# Editing a nanobody against a bacterial response regulator

The target is a bacterial response regulator: MRQPKILLVDDVDYSRQLLRNNIMSLAGTKLLKTRHFNFFNAGTANEANILFRLHQPDVVFLDIELPDHSGLELLAQFKQQKPECCIVMISGASTLENVTQSIKMGAATFIVKPFSGDKILAAMRLMEKQFYGQLTQDPI

The starting nanobody, numbered sequentially along its chain, is: EVQLVESGGGLVQAGGSLRLFCAASGFRSGIYAMAWLRQAPGKRREWVALIFPYGNTLYADSVKDRFTISRDNAKNTVSLQMNSLKPEDTAIYFCARLAPGRDELWGQGTQVTVSS

Here is the predicted structure of the unmutated complex.
């Protein structure tokens, strides 16, 4: 069974490292089925587009606030390219209007910073349901 | 046929509490983001609370710490516990299903009236 590919999109390196470390910690505690992941990092929307096209990730953690373009634009583009991709939106703060638009546009869920183990665990379990569901069910 | 039916509205005094229920039929609500919205007389419809699959929640600033959204997947329902009610909370409350790539599915609404 292949390892899930995770694209982390955030313009702050520390935030990406923290998210990666939380995901790896959860895998180490056996709270997830998945033990190993392939991580890819992007600090801008342009980098995220390149890595998305190249690697076709299974899950994207996508910050709304990016220096070149809004993460919401990326959400729409990524869901058009790979509808089965699990996209988790991240923001330091967001209105209910922005969050509801994210879901309408195809986001699987939303995390408001700061990160916590329980928020990340919930998102990763959703990813596992979709990832392993794709292996046992046809898409959509 | 897919529908949402709200209940539990009524008249309550300021400072009181009320619990709203949203019954889903024709689909499994637990795999969707579900929300409560409200519309007061003369105002635009506004989002109140949202619950994601697997339990993450968000609230409008105006109701934060007073309202709690929850779900019961076994009964296919979503609830809104409203505490410390204010006259400003008077509105018709709607339950909604949010689905990727689709417009919201709405219920008919339930009236909540908070007297001073």
């Amino acid at each position: 069974m292949r390892q899930p590919k995770i694209l982390l999109v955030d313009d702050v390196d520390y935030s990406r490292q923290l998210l990666r470390n939380n995901i790896m910690s959860l895998a180490g505690t056996k709270l997830l089925k998945t033990r190993h992941f392939n991580f890819f990092n992007a600090g801008t929307a342009n980098e995220a587009n390149i890595l998305f096209r190249l690697h076709q990730p299974d899950v994207v953690f996508l910050d709304i606030e990016l220096p070149d373009h809004s993460g919401l634009e990326l959400l729409a583009q990524f869901k058009q390219q790979k509808p089965e991709c699990c996209i988790v939106m991240i923001s330091g703060a967001s209105t209910l209007e922005n969050v509801t638009q994210s879901i309408k546009m195809g986001a699987a869920t939303f995390i408001v910073k700061p990160f916590s183990g329980d928020k990340i665990l919930a998102a990763m379990r959703l990813m596992e349901k979709q990832f392993y569901g794709q292996l046992t069910q046809d898409p959509i | 046929e897919v529908q949402l039916v709200e209940s539990g509205g009524g008249l309550v005094q300021a400072g009181g509490s009320l619990r709203l229920f949203c019954a889903a039929s024709g689909f499994r609500s637990g795999i969707y983001a579900m929300a409560w919205l409200r519309q007061a007389p003369g105002k635009r419809r506004e989002w109140v609370a949202l619950i994601f699959p697997y339990g993450n929640t968000l609230y409008a600033d105006s109701v934060k710490d007073r309202f709690t959204i929850s779900r019961d997947n076994a009964k296919n329902t979503v609830s809104l516990q409203m505490n410390s009610l204010k006259p400003e909370d008077t509105a018709i409350y709607f339950c909604a299903r949010l689905a990727p790539g689709r417009d919201e599915l709405w219920g008919q609404g339930t009236q909540v009236t908070v007297s001073s």

None of these binders has been made or assayed, so every structure and binding effect is a prediction.

## Phe52→Tyr and Tyr54→Arg

In CDR2, Phe52 rests against target Val99, Ile103 and Phe110, while Tyr54 meets Leu126 and hydrogen-bonds to Lys129. What do more polar replacements do?

Prediction: Binding is essentially unchanged, and the parent sequence stays. The pose shifts, Tyr52 meeting target Ile103, Ala108 and Thr109 and Arg54 hydrogen-bonding to Gln130. New contacts seem to offset those lost.

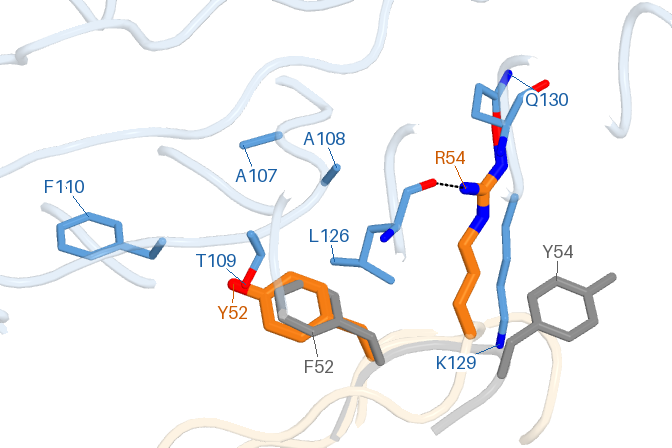
Phe52→Tyr and Tyr54→Arg near target Thr109 and Gln130, with the old binder overlaid on the new pose, old side chains gray, new ones orange and target residues blue. In every panel, a dashed line is a polar contact in that particular model; the text goes by what most predictions agree on, which may be fewer bonds.

## Leu58→Tyr and Gly101→Ser

Leu58 in CDR2 contacts target Val99 and Val112; Gly101 in CDR3 forms a backbone hydrogen bond with target Lys104. Is there room for larger residues?

Prediction: The mutant is predicted to bind far more weakly and is dropped. No reliable pose emerges. Tyrosine may crowd the valines, or serine may disturb a turn that needs glycine.

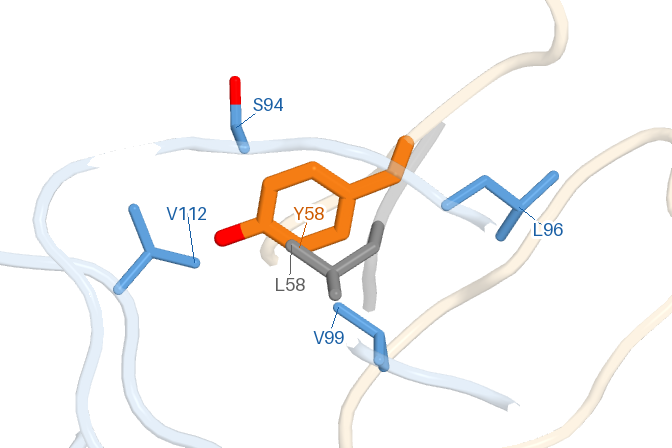
Leu58→Tyr near target Leu96, Val99 and Val112.

## Ile31→Pro and Phe52→Lys

Ile31 in CDR1 has no lasting contact, whereas Phe52 covers target Val99, Ile103 and Phe110. How do proline and lysine fare?

Prediction: They are predicted to destabilize the complex severely, so neither is kept. The binder's placement becomes uncertain. Lysine may suit this patch poorly, or proline may distort CDR1.

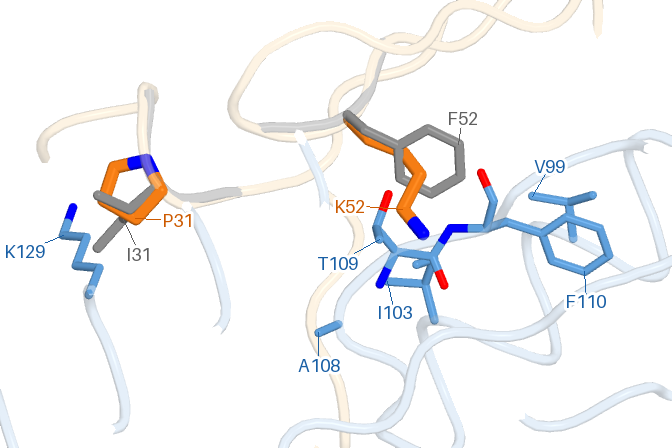
Ile31→Pro and Phe52→Lys overlaid on the earlier pose, near target Ile103, Phe110 and Lys129.

## Phe52→Asp and Tyr54→Phe

Phe52 still lies on that hydrophobic patch, and Tyr54 touches target Leu126 and Lys129. What if one becomes acidic and the other loses its hydroxyl?

Prediction: This mutant is predicted to bind more tightly and becomes the parent sequence. Asp52 hydrogen-bonds to target Thr109 and still touches Phe110, while Phe54 settles against Ala122 and Leu126. Better nonpolar packing at 54 could explain the gain, though neither edit is tried alone.

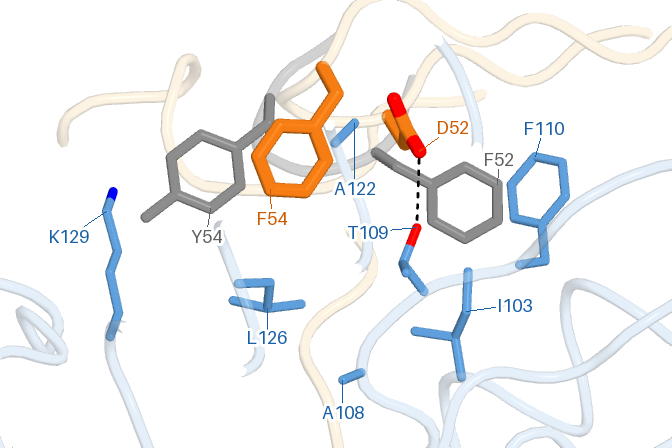
Phe52→Asp and Tyr54→Phe near target Thr109, Phe110, Ala122 and Leu126.

## Tyr32→Arg and Leu58→Ile

Tyr32 in CDR1 makes no regular contact, and Leu58 now touches target Leu96 and Val99. Do a new charge and a differently branched side chain matter?

Prediction: The pair is predicted to stabilize the complex, and both carry forward. Ile58 adds target Phe110 to its contacts, and Arg32 grazes Asp138 and Ile140 in the target's C-terminal tail. A snugger hydrophobic fit, charge attraction or both may contribute.

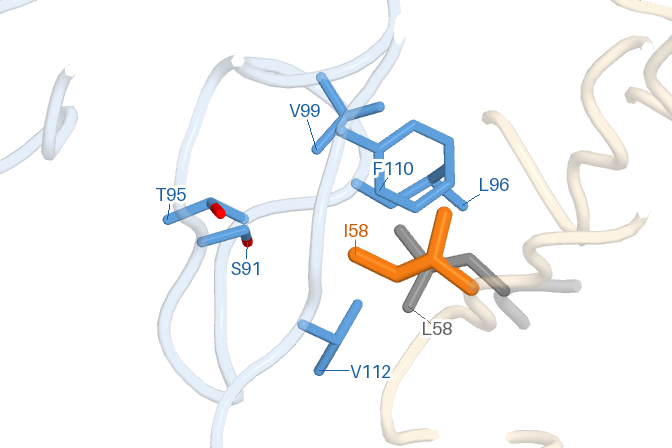
Leu58→Ile near target Leu96, Val99 and Phe110.

## Ile31→Asp and Asp52→Phe

Ile31 now lies against target Asp138, while Asp52 engages Thr109 and Phe110. What follows when the acid moves to CDR1 and the ring returns?

Prediction: Tighter binding is predicted, making this the new parent sequence. In a shifted pose, Asp31 forms a salt bridge with target Lys129, touches Leu135 and hydrogen-bonds to Thr136. Phe52 spans target Val99, Ile103, Thr109 and Phe110. Each side chain appears matched to its surroundings, charge to charge and ring to hydrophobic surface.

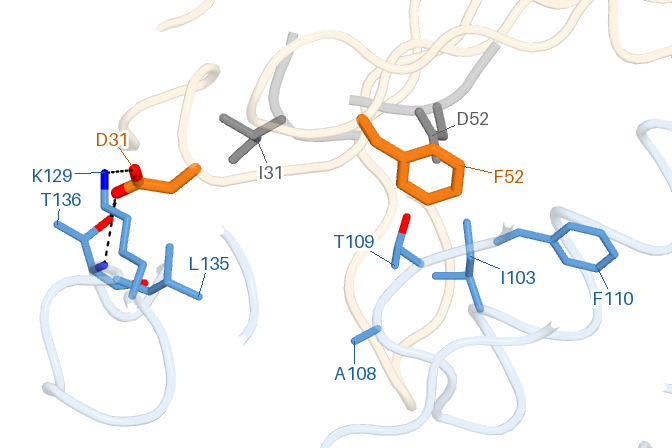
Ile31→Asp and Asp52→Phe near target Ile103, Phe110, Lys129 and Thr136.

## Gly26→Lys and Tyr59→Leu

Gly26 in CDR1 only brushes target Pro139, as Tyr59 in CDR2 does Leu96. Can different side chains make more of these contacts?

Prediction: The complex is predicted to be about as stable, and the parent sequence stands. Both contacts remain faint, probably because these positions lie at the rim.

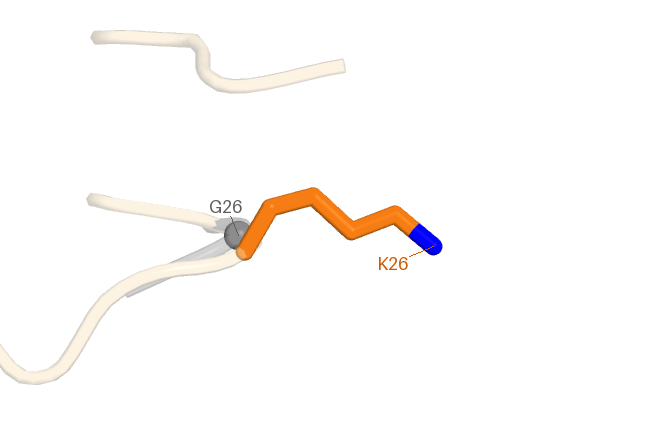
Gly26→Lys, with no target residue close enough to draw.

## Ile58→Arg and Arg102→Lys

Ile58 nestles against target Leu96, Val99 and Phe110; Arg102 in CDR3 skims target Lys104 and the tail. What do these basic replacements bring?

Prediction: Much weaker binding is predicted, and the edits are discarded. Arg58 reaches the backbone of target Ser94 and touches Val112, but leaves isoleucine's hydrophobic partners. Lys102 holds no contact, and several tail contacts vanish. Either loss could be responsible.

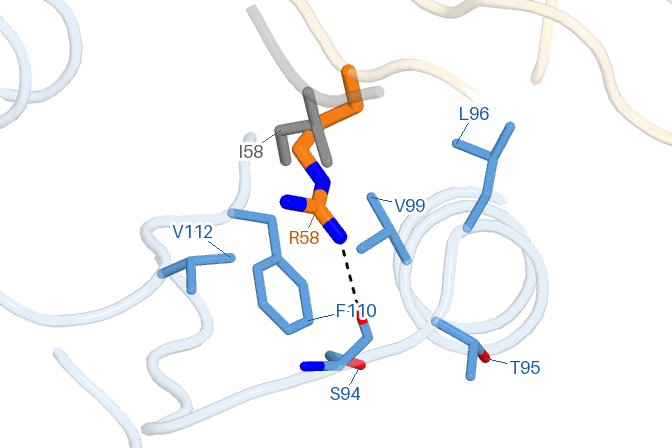
Ile58→Arg near target Ser94, Leu96, Val99 and Val112.

## Phe27→Asn and Arg32→Lys

In CDR1, Phe27 leans on target Asp138, while Arg32 forms a salt bridge with it and hydrogen-bonds to the Thr136 backbone. Can asparagine and lysine fill these roles?

Prediction: The mutant is predicted to destabilize the complex greatly and is set aside. The pose moves, and neither new residue keeps a contact. Charge alone may not replace arginine's branched hydrogen-bonding group, though the missing ring may matter as much.

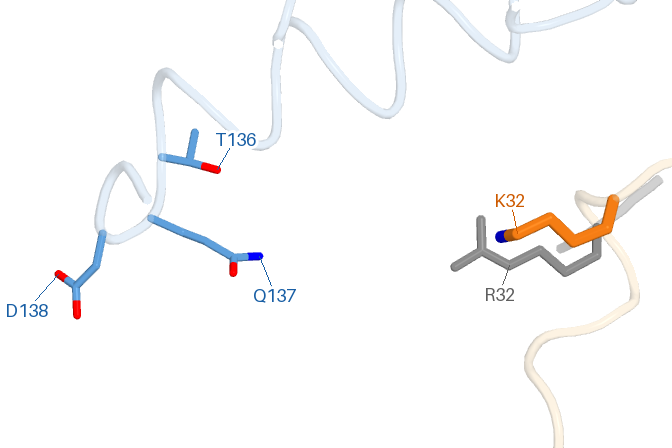
Arg32→Lys near target Thr136, Gln137 and Asp138.

## Arg97→Asn and Arg102→Ser

Arg97 in CDR3 also forms a salt bridge with target Asp138, and Arg102 lightly touches the tail. What happens with both neutralized?

Prediction: This mutant is predicted to bind much more weakly, leaving the parent sequence in place. Both positions disengage as the pose shifts. Less positive charge probably loosens the hold on the acidic tail.

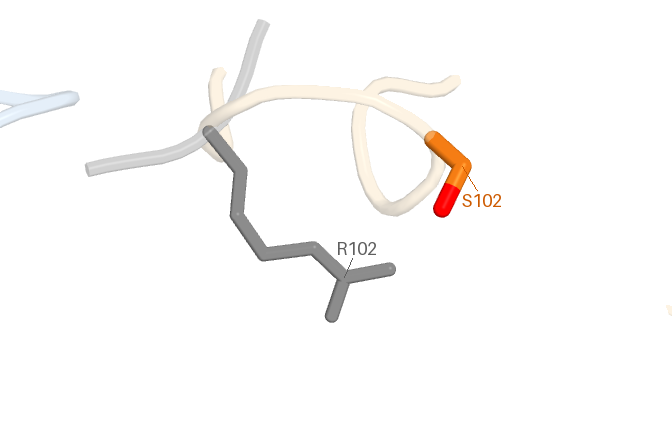
Arg102→Ser, with the old binder overlaid on the new pose and no target residue close enough to draw.

## Arg97→Leu and Asp103→Arg

Arg97 pairs with target Asp138, and Asp103 in CDR3 with target Lys104. How does the complex respond to removing one charge and reversing the other?

Prediction: A large destabilization is predicted, so the mutant is dropped. Leu97 merely grazes target Ile140, and Arg103 has no steady partner. The binder's Glu104 picks up target Lys104, apparently too little to repay the broken salt bridges.

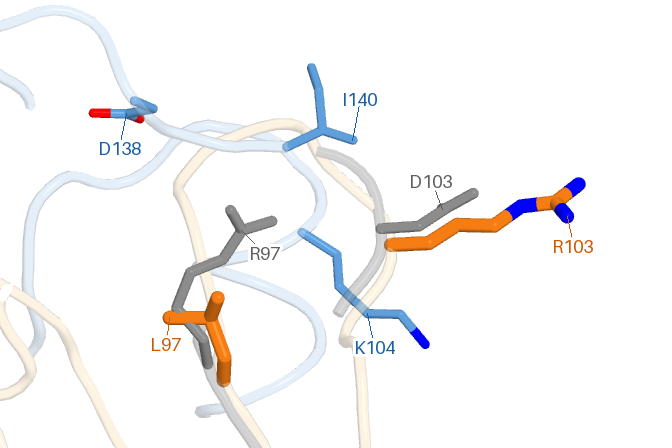
Arg97→Leu and Asp103→Arg near target Lys104, Asp138 and Ile140.

## Phe27→His and Leu98→Gln

Phe27 contacts target Asp138, and Leu98 in CDR3 sits against target Thr100 and Ile103. Will polar residues of similar size serve?

Prediction: Binding is predicted to be far weaker, and neither edit survives. With no dependable pose, the cause is unclear, though glutamine's amide may be unwelcome against target Ile103.

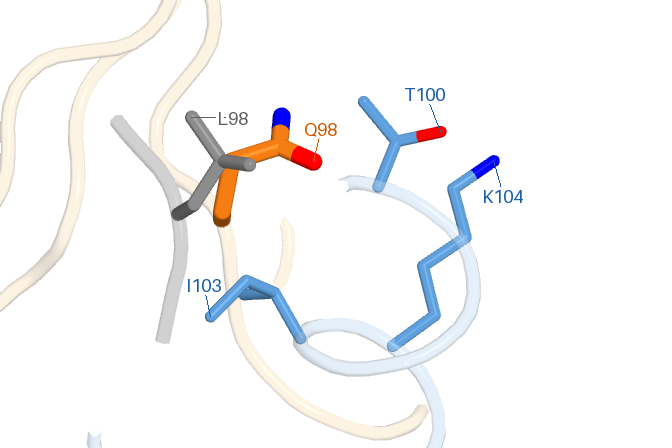
Leu98→Gln near target Thr100, Ile103 and Lys104.

## Phe52→Leu and Ile58→Leu

Phe52 and Ile58 share target Val99 and Phe110, and reach Ile103 and Leu96 respectively. Are leucines interchangeable with them?

Prediction: The mutant is predicted to bind more weakly, so the parent sequence remains. The pose shifts; Leu52 keeps its hydrophobic partners but loses target Thr109, and Leu58 makes only glancing contacts. Shape seems to count alongside hydrophobicity.

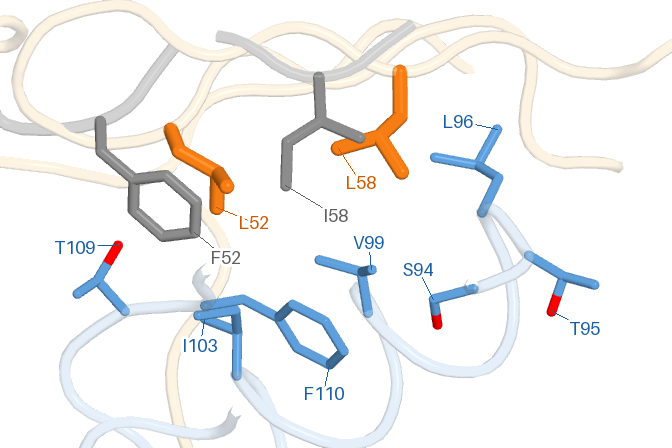
Phe52→Leu and Ile58→Leu near target Leu96, Val99, Ile103 and Phe110.

## Phe27→Lys and Ala99→Lys

Phe27 rests on target Asp138, while Ala99 in CDR3 just reaches target Ile103. What do lysines do near the acidic tail?

Prediction: They are predicted to destabilize the complex sharply and are not kept. Lys99 lies against target Asp138 and Lys27 brushes it, but neither forms a salt bridge, and other tail contacts disappear. Extra charge may disrupt an arrangement the arginines already satisfy.

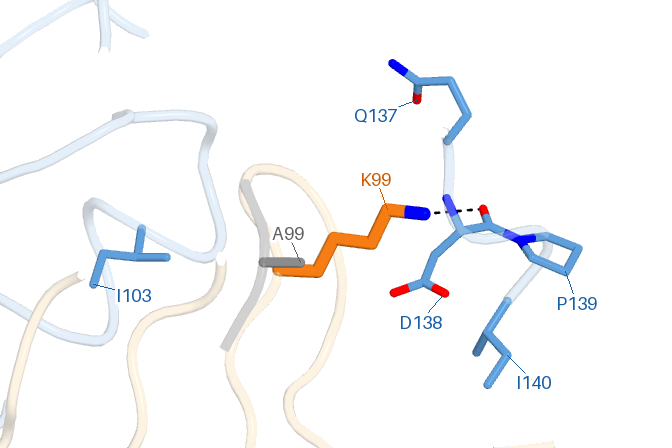
Ala99→Lys near target Ile103, Asp138 and Pro139.

## Pro100→Ile and Asp103→Arg

Pro100 in CDR3 fits against target Gly106 and Ala107, and Asp103 pairs with target Lys104. How does the loop take isoleucine and arginine?

Prediction: Far weaker binding is predicted, and the parent sequence is retained. No trustworthy pose is found. Losing proline may loosen the loop, and arginine may repel target Lys104.

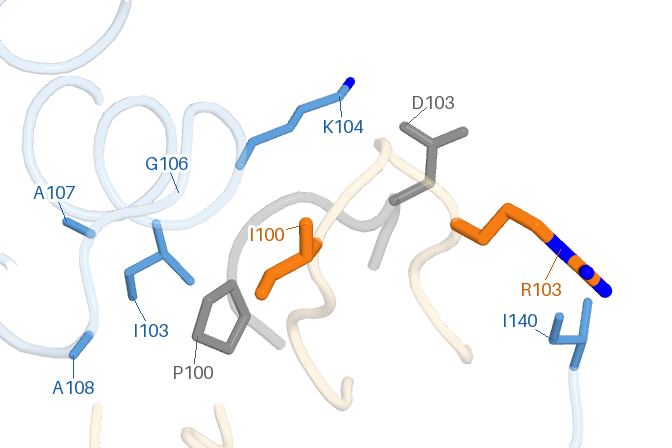
Pro100→Ile and Asp103→Arg overlaid on the earlier pose, near target Lys104, Gly106 and Ala107.

## What this target wants from a binder

The best design carries Ile31→Asp, Tyr32→Arg, Tyr54→Phe and Leu58→Ile, with Phe52 restored. It has a confidently modelled interface and is predicted to bind far more tightly than the starting nanobody.

Its sequence is: EVQLVESGGGLVQAGGSLRLFCAASGFRSGDRAMAWLRQAPGKRREWVALIFPFGNTIYADSVKDRFTISRDNAKNTVSLQMNSLKPEDTAIYFCARLAPGRDELWGQGTQVTVSS

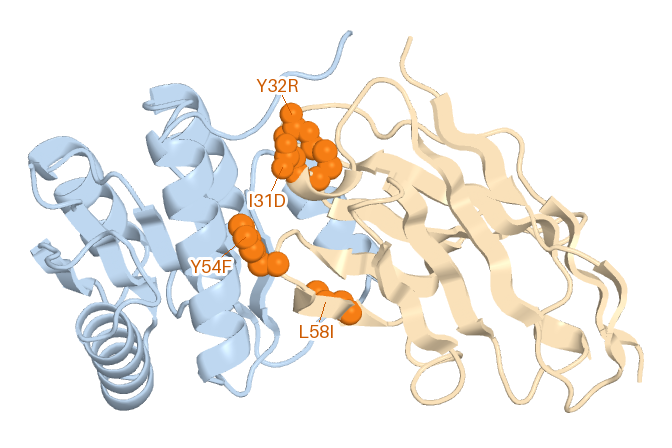
The final complex, with the target pale blue, the binder pale orange and side chains that differ from the start as orange spheres.

The predictions favor well-shaped hydrophobic side chains over target Leu96, Val99, Ile103 and Phe110, supplied by the binder's Trp47, Phe52, Ile58 and Leu98, with Phe54 against target Leu126. Position 52 has some latitude, since tyrosine and aspartate are each tolerated alongside an edit at 54.

They also favor matched charges: binder Asp31 for target Lys129, Asp103 for target Lys104, and Arg32 and Arg97 for target Asp138, with binder Phe27 alongside.

Because the edits come in pairs, individual blame is uncertain. Still, the predictions argue against tyrosine or arginine at binder position 58, replacing Phe27, breaking the salt bridges, or altering the CDR3 stretch from Leu98 to Arg102.